# A minibinder against a Flammeovirga response regulatory domain

A phenylalanine lies on one of this target's helices, its ring available to a binding partner. Around it are methionines and other nonpolar side chains, edged by lysines and acidic residues. The target is a response regulatory domain-containing protein from Flammeovirga, and the binder is a 67-residue design with three helices. All structures and binding effects here come from computation, and none has been measured.

Target: MMKDLKKVMLIDDEEMSIFINKLILNKMEDINKDIIVFNEAKSALFYLMNIDNEENIPDLILLDINMPDMNGWEFTEIYEAIQFKFKQPQLAILTTSLNPKDKQKAENLTVVDFFVNKPLSKEKVNSLLNVVRS

Starting binder: MVDRMLDAFRRRFPSPRILRLLERFRDLFDRLRAEPASGEGSPEEIDEEMREAFRALLELVRAARAQ

This is the structural model for those sequences.
């Protein structure tokens, strides 16, 4: 069924990556097509810390690691301290990184629910939707 | 609520510096809710203040973990 992803947040500084991932997400019927994009980690954190309405809490956050100024790992250090009142977003690291230590690091972070290589695919999105509850 | 979120940071990081930092975040939240035409700082100035505030927050989080 399709109704559990009403809002998806995409955090990535690379325009082509954003374009491709939005294209894949928009093809999925179980996504409400409310995709909010931040090209800086700090702007995304500011948004998350300023949420006052359940409707604005993303269901899924897709986070790239390699960004200037504040990278994805630094994002997770602050994100871990954010307390969401109504629901907890799912956090997936979405990256082109080929460094195996990045996957290991993500697996050691409790707040990171998934580690996914770019680009998204229909299969990868479906996996995110199905595994969360199991 | 913004206040609830900031209060959680205050309880988790009980440092004298946290109060000043939370006031900076509250000011930034209020200014971004005001209309841009209000003349309350340029977008570039707000962005730089946000960068500095998050850098300070990251340092505080890291210092707490080192204890």
């Amino acid at each position: 069924m399709m109704k559990d992803l009403k809002k998806v947040m995409l955090i990535d500084d690379e325009e082509m990556s954003i374009f491709i991932n939005k294209l894949i997400l928009n093809k999925m019927e179980d996504i409400n097509k409310d995709i909010i994009v931040f090209n800086e980690a700090k702007s995304a954190l500011f948004y998350l810390m300023n949420i006052d309405n359940e409707e604005n809490i993303p269901d899924l956050i897709l986070l790239d690691i390699n960004m200037p100024d504040m990278n994805g790992w630094e994002f997770t250090e602050i994100y871990e301290a954010i307390q969401f009142k109504f629901k907890q977003p799912q956090l997936a690291i979405l990256t082109t990184s080929l460094n195996p230590k990045d996957k290991q690091k993500a697996e050691n972070l409790t707040v990171v629910d998934f580690f996914v290589n770019k680009p998204l695919s229909k299969e990868k999105v479906n996996s995110l939707l199905n595994v969360v509850r199991s | 609520m913004v206040d609830r979120m900031l209060d959680a940071f205050r309880r988790r990081f009980p440092s004298p510096r946290i109060l000043r930092l939370l006031e900076r975040f509250r000011d930034l939240f209020d200014r971004l809710r005001a209309e841009p035409a209000s003349g309350e700082g340029s977008p570039e100035e707000i962005d730089e203040e946000m960068r500095e505030a998050f850098r300070a927050l990251l340092e505080l989080v890291r210092a707490a973990r080192a204890q």

That phenylalanine is the target's F46. The binder's second and third helices meet it and its neighbor M49, while the first helix lies across the target's A81, I82 and Q83. Each step makes swaps in the binder and compares the result with the parent sequence, meaning the best design so far.

## The second and third helices

Step 1 is D47E/R62P, and it ranks far worse. In the parent, the binder's D47 forms a salt bridge with the target's K42, and R62 pairs with the target's E74 and E77. The variant has no reliable pose, so its contacts are unknown. Glutamate keeps the charge at 47, whereas proline removes the charge at 62 and tends to break helices, making it the likelier culprit.

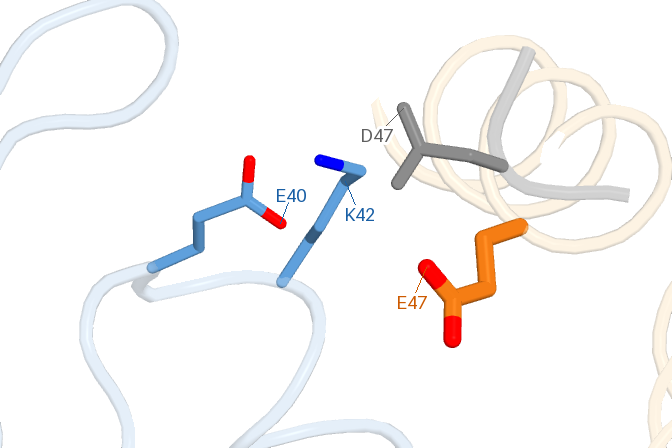
D47E laid onto the parent's pose near the target's E40 and K42, with the old side chain gray, the new one orange and target residues blue. The close-ups each come from a single predicted structure, whose polar contacts are dashed; the description keeps to bonds found in a majority of the models.

In step 2, M50L/F54Q makes predicted binding much weaker. The binder's M50 rests against the target's K42 and F46, and F54 nestles among the target's K42, L45, F46, M49 and M70. No trustworthy pose emerges. Leucine is a mild replacement for methionine, so the polar glutamine in a greasy pocket is the more plausible problem.

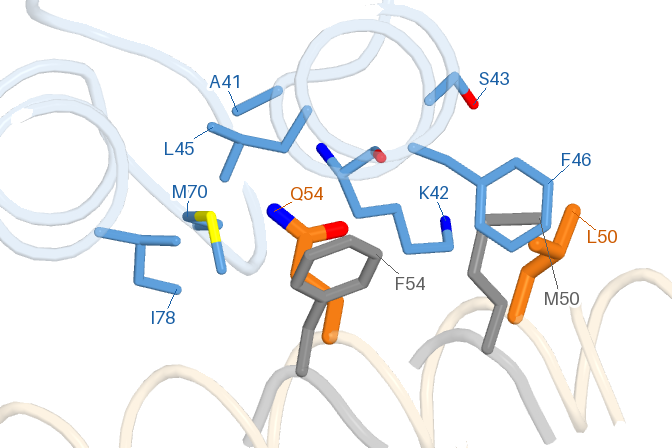
F54Q and M50L laid onto the parent's pose, with target residues including K42, L45, F46 and M70.

F29V/L58F, step 3, is predicted to destabilize the complex severely. The parent's F29 covers the target's F46, M49 and N50, while L58 fits against the target's E74, E77 and I78. Valine may leave a gap and phenylalanine may crowd its site, but the modelled pose is too uncertain to tell.

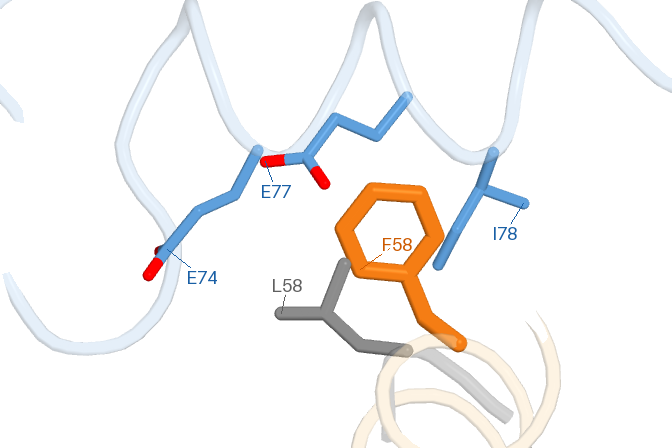
L58F laid onto the parent's pose beside the target's E74, E77 and I78.

Step 4 tries F25L/F29Q, which ranks worse. Both original rings touch the target's M49, and F29 also reaches its F46 and N50. Giving up both probably thins the nonpolar cover over this patch, although there is again no dependable pose to inspect.

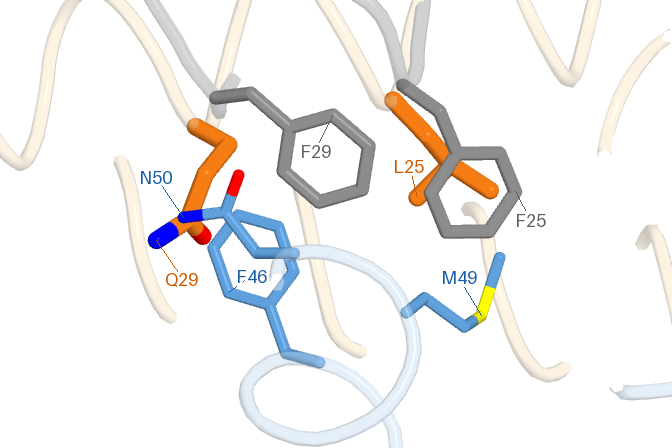
F29Q and F25L laid onto the parent's pose near the target's F46, M49 and N50.

With F54Y/R65P in step 5, predicted binding is far weaker. Tyrosine adds a hydroxyl to the ring that fills the target's pocket, and proline replaces a helical arginine that pairs with the target's E77 and E80. Either could be costly, and the variant cannot be placed with confidence. The starting design remains the parent.

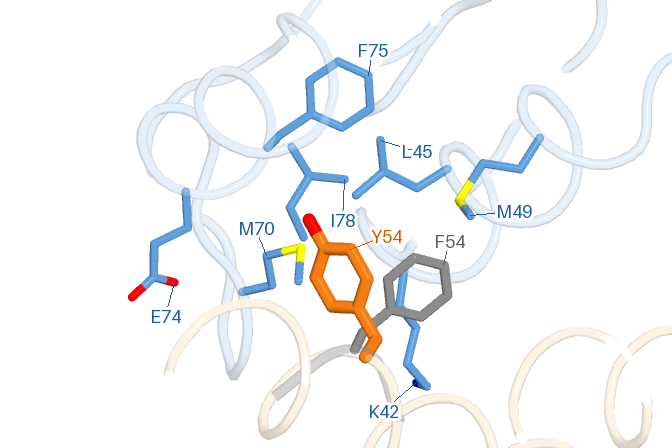
F54Y laid onto the parent's pose among target residues including L45, M49, M70 and I78.

## The N-terminus and the surroundings of the target's K42 and F46

Step 6, V2P/R51S, ranks far better. The binder's R51 had a salt bridge with the target's D69, but it also pressed a positive charge against the target's K42. The small, neutral serine hydrogen-bonds to both, plausibly relieving that repulsion.

At the N-terminus, P2 keeps valine's contact with the target's N50 and adds its D52. The binder's M1 now touches the target's M49 and makes a backbone hydrogen bond to N50, while the binder's R33 loses its bond to N50. Either end may account for the gain, and both swaps enter the parent sequence.

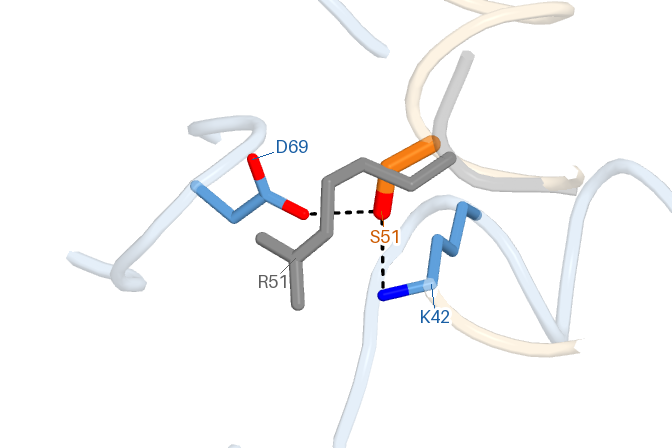
R51S beside the target's K42 and D69.

L28I/F29Y follows in step 7, and predicted binding is stronger. The binder's I28 touches the target's F46 just as leucine did. In this parent F29 contacts only F46, and tyrosine extends that reach to the target's N50. A ring with a polar tip seems suited to the border between an aromatic residue and an amide, though isoleucine may also contribute. Both swaps are kept.

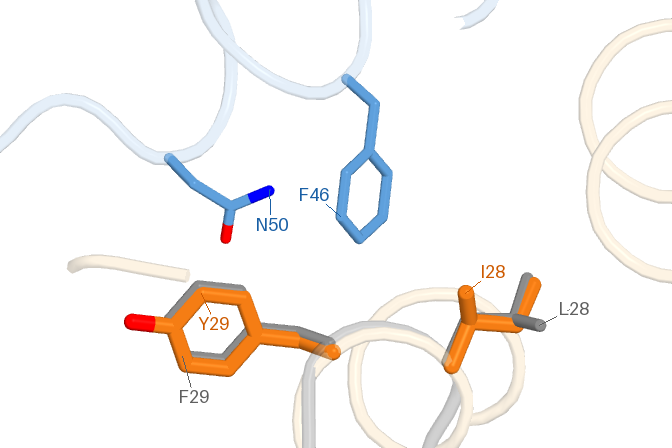
F29Y and L28I with the target's F46 and N50.

Step 8 makes L22I/M50E and leaves the ranking essentially unchanged. The binder's position 22 has no lasting target contact either way. E50 stays against the target's K42 and gains a hydrogen bond to its S43, but it gives up methionine's contact with F46 and approaches the like-charged E40. The binder's N-terminus also lets go of the target's N50 and D52. These changes may cancel, and the parent stays.

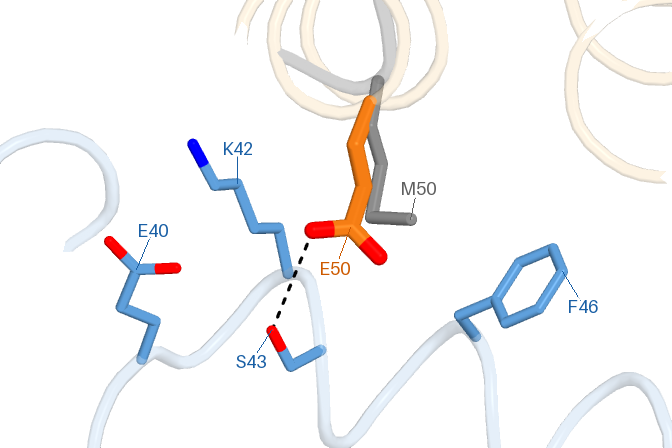
M50E among the target's E40, K42, S43 and F46.

Y29F/F54Y, in step 9, is predicted to destabilize the complex greatly. Back as phenylalanine, the binder's residue 29 keeps the target's F46 and trades N50 for M49. Y54 stays in the pocket and hydrogen-bonds to the backbone of the target's F46, but loses contact with its I78. The drop is larger than the gain in step 7, which suggests that the pocket accommodates a hydroxyl poorly even when it finds a partner.

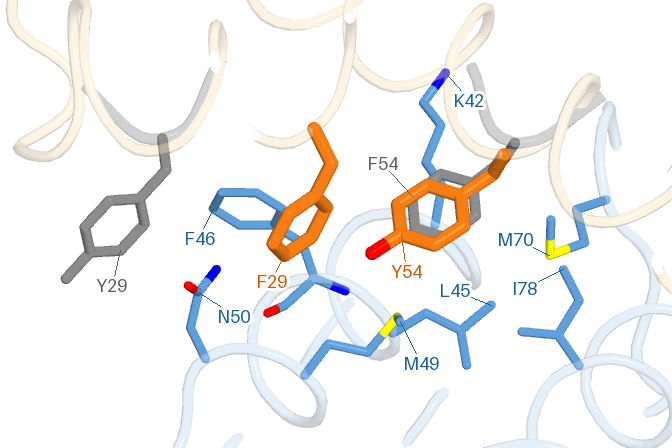
F54Y and Y29F with target residues including L45, F46, M49, N50 and I78.

## The rim of the interface

Step 10 brings M1H/F13Y, and predicted binding is weaker. The binder's M1 lay against the target's M49 with its backbone bonded to N50. Histidine does neither, and its backbone bonds to the target's D52 instead. Y13 touches the target's A81 as phenylalanine did. The loss may come from the rearranged N-terminus, where the binder's R4 now sits near the like charge of the target's K85.

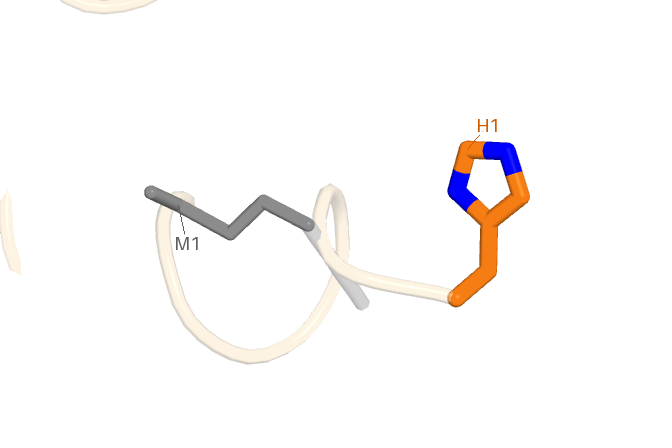
M1H with the old binder laid onto the new pose, and no target residue close enough to be drawn.

In step 11, M50E/R65K ranks worse. The binder's E50 makes the same contacts as in step 8. Its R65 paired with both E77 and E80 on the target, but lysine holds only E80. Since the earlier E50 variant broke even, lysine is the likelier cause, perhaps because arginine's broad charged group spans neighboring carboxylates more easily.

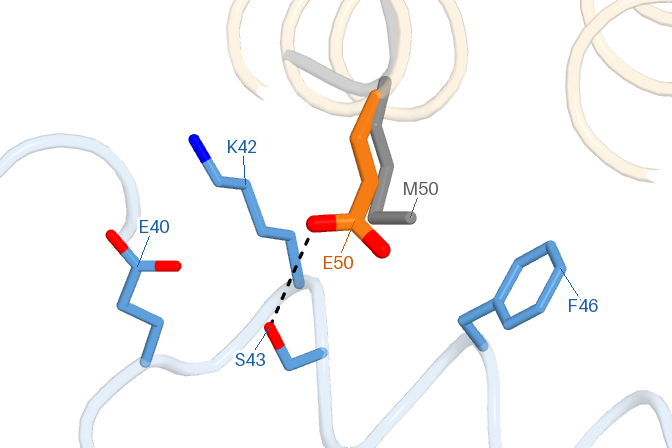
M50E near the target's E40, K42, S43 and F46.

Predicted binding is weaker with step 12's F13R/R62K. The binder's F13 leaned on the target's A81, whereas arginine finds no stable partner. K62 still touches the target's E77 but forms neither of R62's salt bridges, to E74 or E77. The binder's Y29 gains a hydrogen bond to the target's N50, apparently too little to offset the losses, which include the N-terminal contacts with N50 and D52.

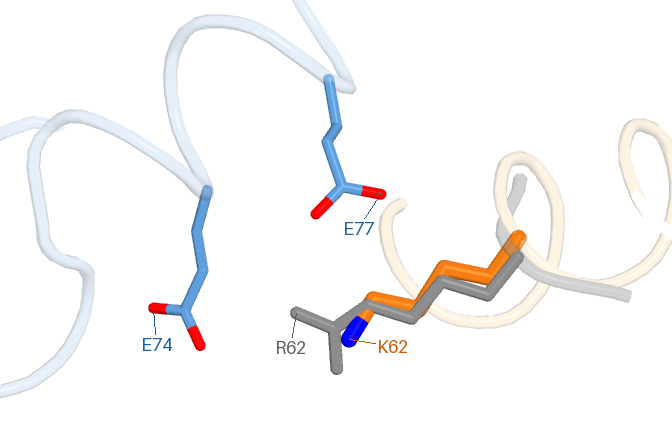
R62K beside the target's E74 and E77.

Step 13, P36I/M50E, is predicted to stabilize the complex. The binder's P36 had no consistent contact with the target, but isoleucine reaches the target's F46. E50 again leaves that ring and bonds to the target's S43, and Y29 picks up the target's M49. M50E brought no gain in its other pairings, so I36 probably drives this one, perhaps by covering the ring that methionine vacates. The parent sequence takes both swaps.

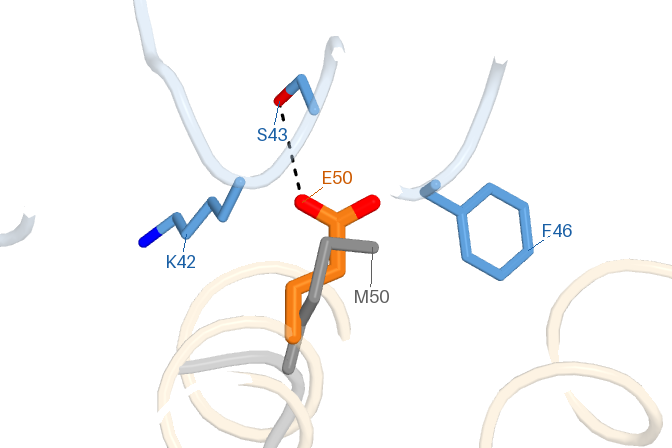
M50E with the target's K42, S43 and F46.

## The target's D69 edge and the neighboring pocket

M1L/S51G, step 14, ranks worse. The binder's first residue only grazes the target, as either methionine or leucine. Glycine loses serine's hydrogen bonds to the target's K42 and D69, and the salt bridge from the binder's R55 to D69 disappears too. Glycine also favors flexibility over helix formation, which may add to the cost.

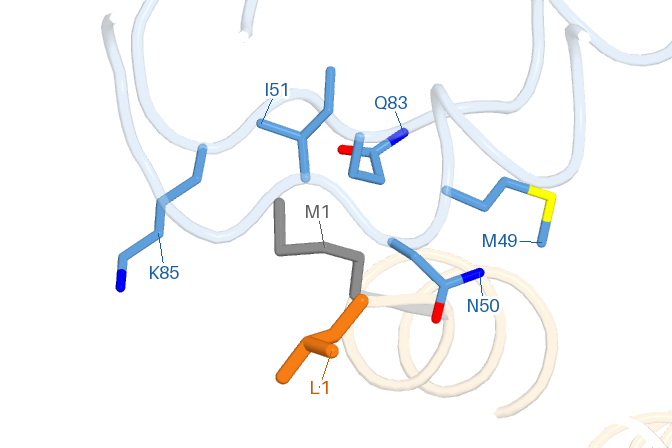
M1L near the target's M49, N50, I51, Q83 and K85.

Step 15 introduces F54T/R65Y, and predicted binding is much weaker. Threonine still touches the target's K42 and F46, but no longer reaches its L45, M49 or I78. Tyrosine gives up R65's salt bridges to the target's E77 and E80 and settles on nothing else. The binder shifts, and its F25 and Y29 come away from the target's M49, as though the complex had lost its anchoring.

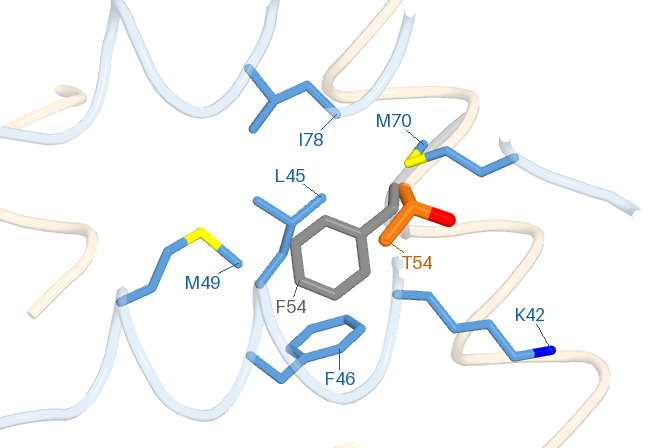
F54T among the target's K42, L45, F46, M49, M70 and I78.

In step 16, E50L/S51A ranks about level with the parent, which is retained. Leucine loses the hydrogen bond to the target's S43, but regains its F46 and removes the like charge near its E40. Alanine rests on the target's K42 without serine's hydrogen bonds, and the binder's R55 again loses the target's D69. Nonpolar contact and alanine's preference for helices may make up for the missing polar bonds.

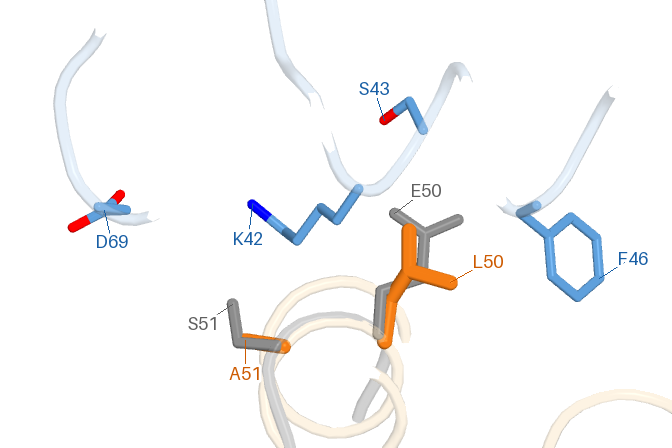
E50L and S51A with the target's K42, S43, F46 and D69.

Step 17 is S51D/F54G, predicted to destabilize the complex sharply. Aspartate forms a salt bridge with the target's K42 but sits near the negative D69, mirroring arginine's conflict at this position. Glycine empties the pocket that F54 filled, and the binder's F25, Y29 and L32 lose their contacts with the target's M49 or F46. The missing ring is probably the larger cost.

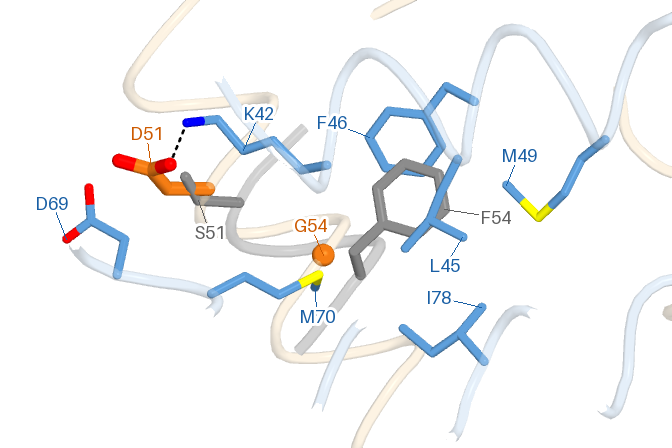
F54G and S51D with target residues including K42, L45, F46, M49, D69 and I78.

## What this target asks of a binder

The best design comes from step 13 and carries V2P/L28I/F29Y/P36I/M50E/R51S. It ranks far better than the start, and its interface is predicted with confidence.

Final binder: MPDRMLDAFRRRFPSPRILRLLERFRDIYDRLRAEIASGEGSPEEIDEEESEAFRALLELVRAARAQ

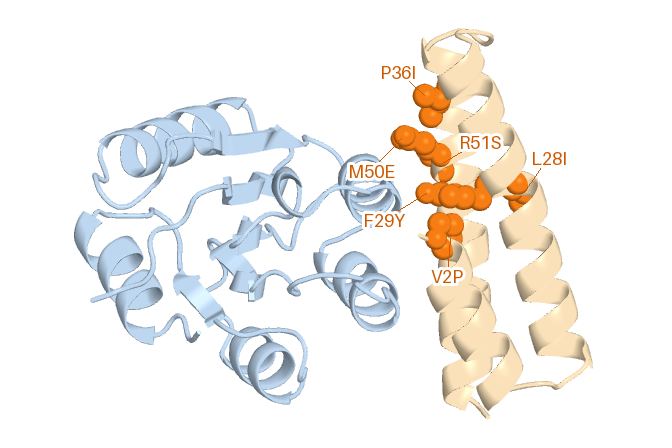
The final complex, with the target pale blue, the binder pale orange and side chains that differ from the start as orange spheres.

The predictions favor phenylalanine at binder position 54, set among the target's K42, L45, F46, M49 and I78. Every variant replacing it ranks far worse, even with tyrosine, although each also carries another swap. Around it they favor broad nonpolar cover of the target's F46 and M49, supplied by the binder's F25, Y29, L32 and I36, with L57 and L58 against the target's I78. Position 29 fares best as an aromatic, and in the final model its tyrosine also hydrogen-bonds to the target's N50.

At the edges, the predictions favor matching the local charge. Arginines at binder positions 62 and 65 span the target's E74, E77 and E80, and the binder's D47 pairs with the target's K42. Binder position 51 faces both K42 and D69 and appears to suit a small neutral residue, serine or alanine. Position 50 is more permissive, accepting glutamate or a nonpolar side chain.

The changes to avoid, on these predictions, are a smaller or more polar residue at binder position 54, a charge of either sign at 51, lysine in place of the arginines at 62 and 65, and proline or glycine in the third helix.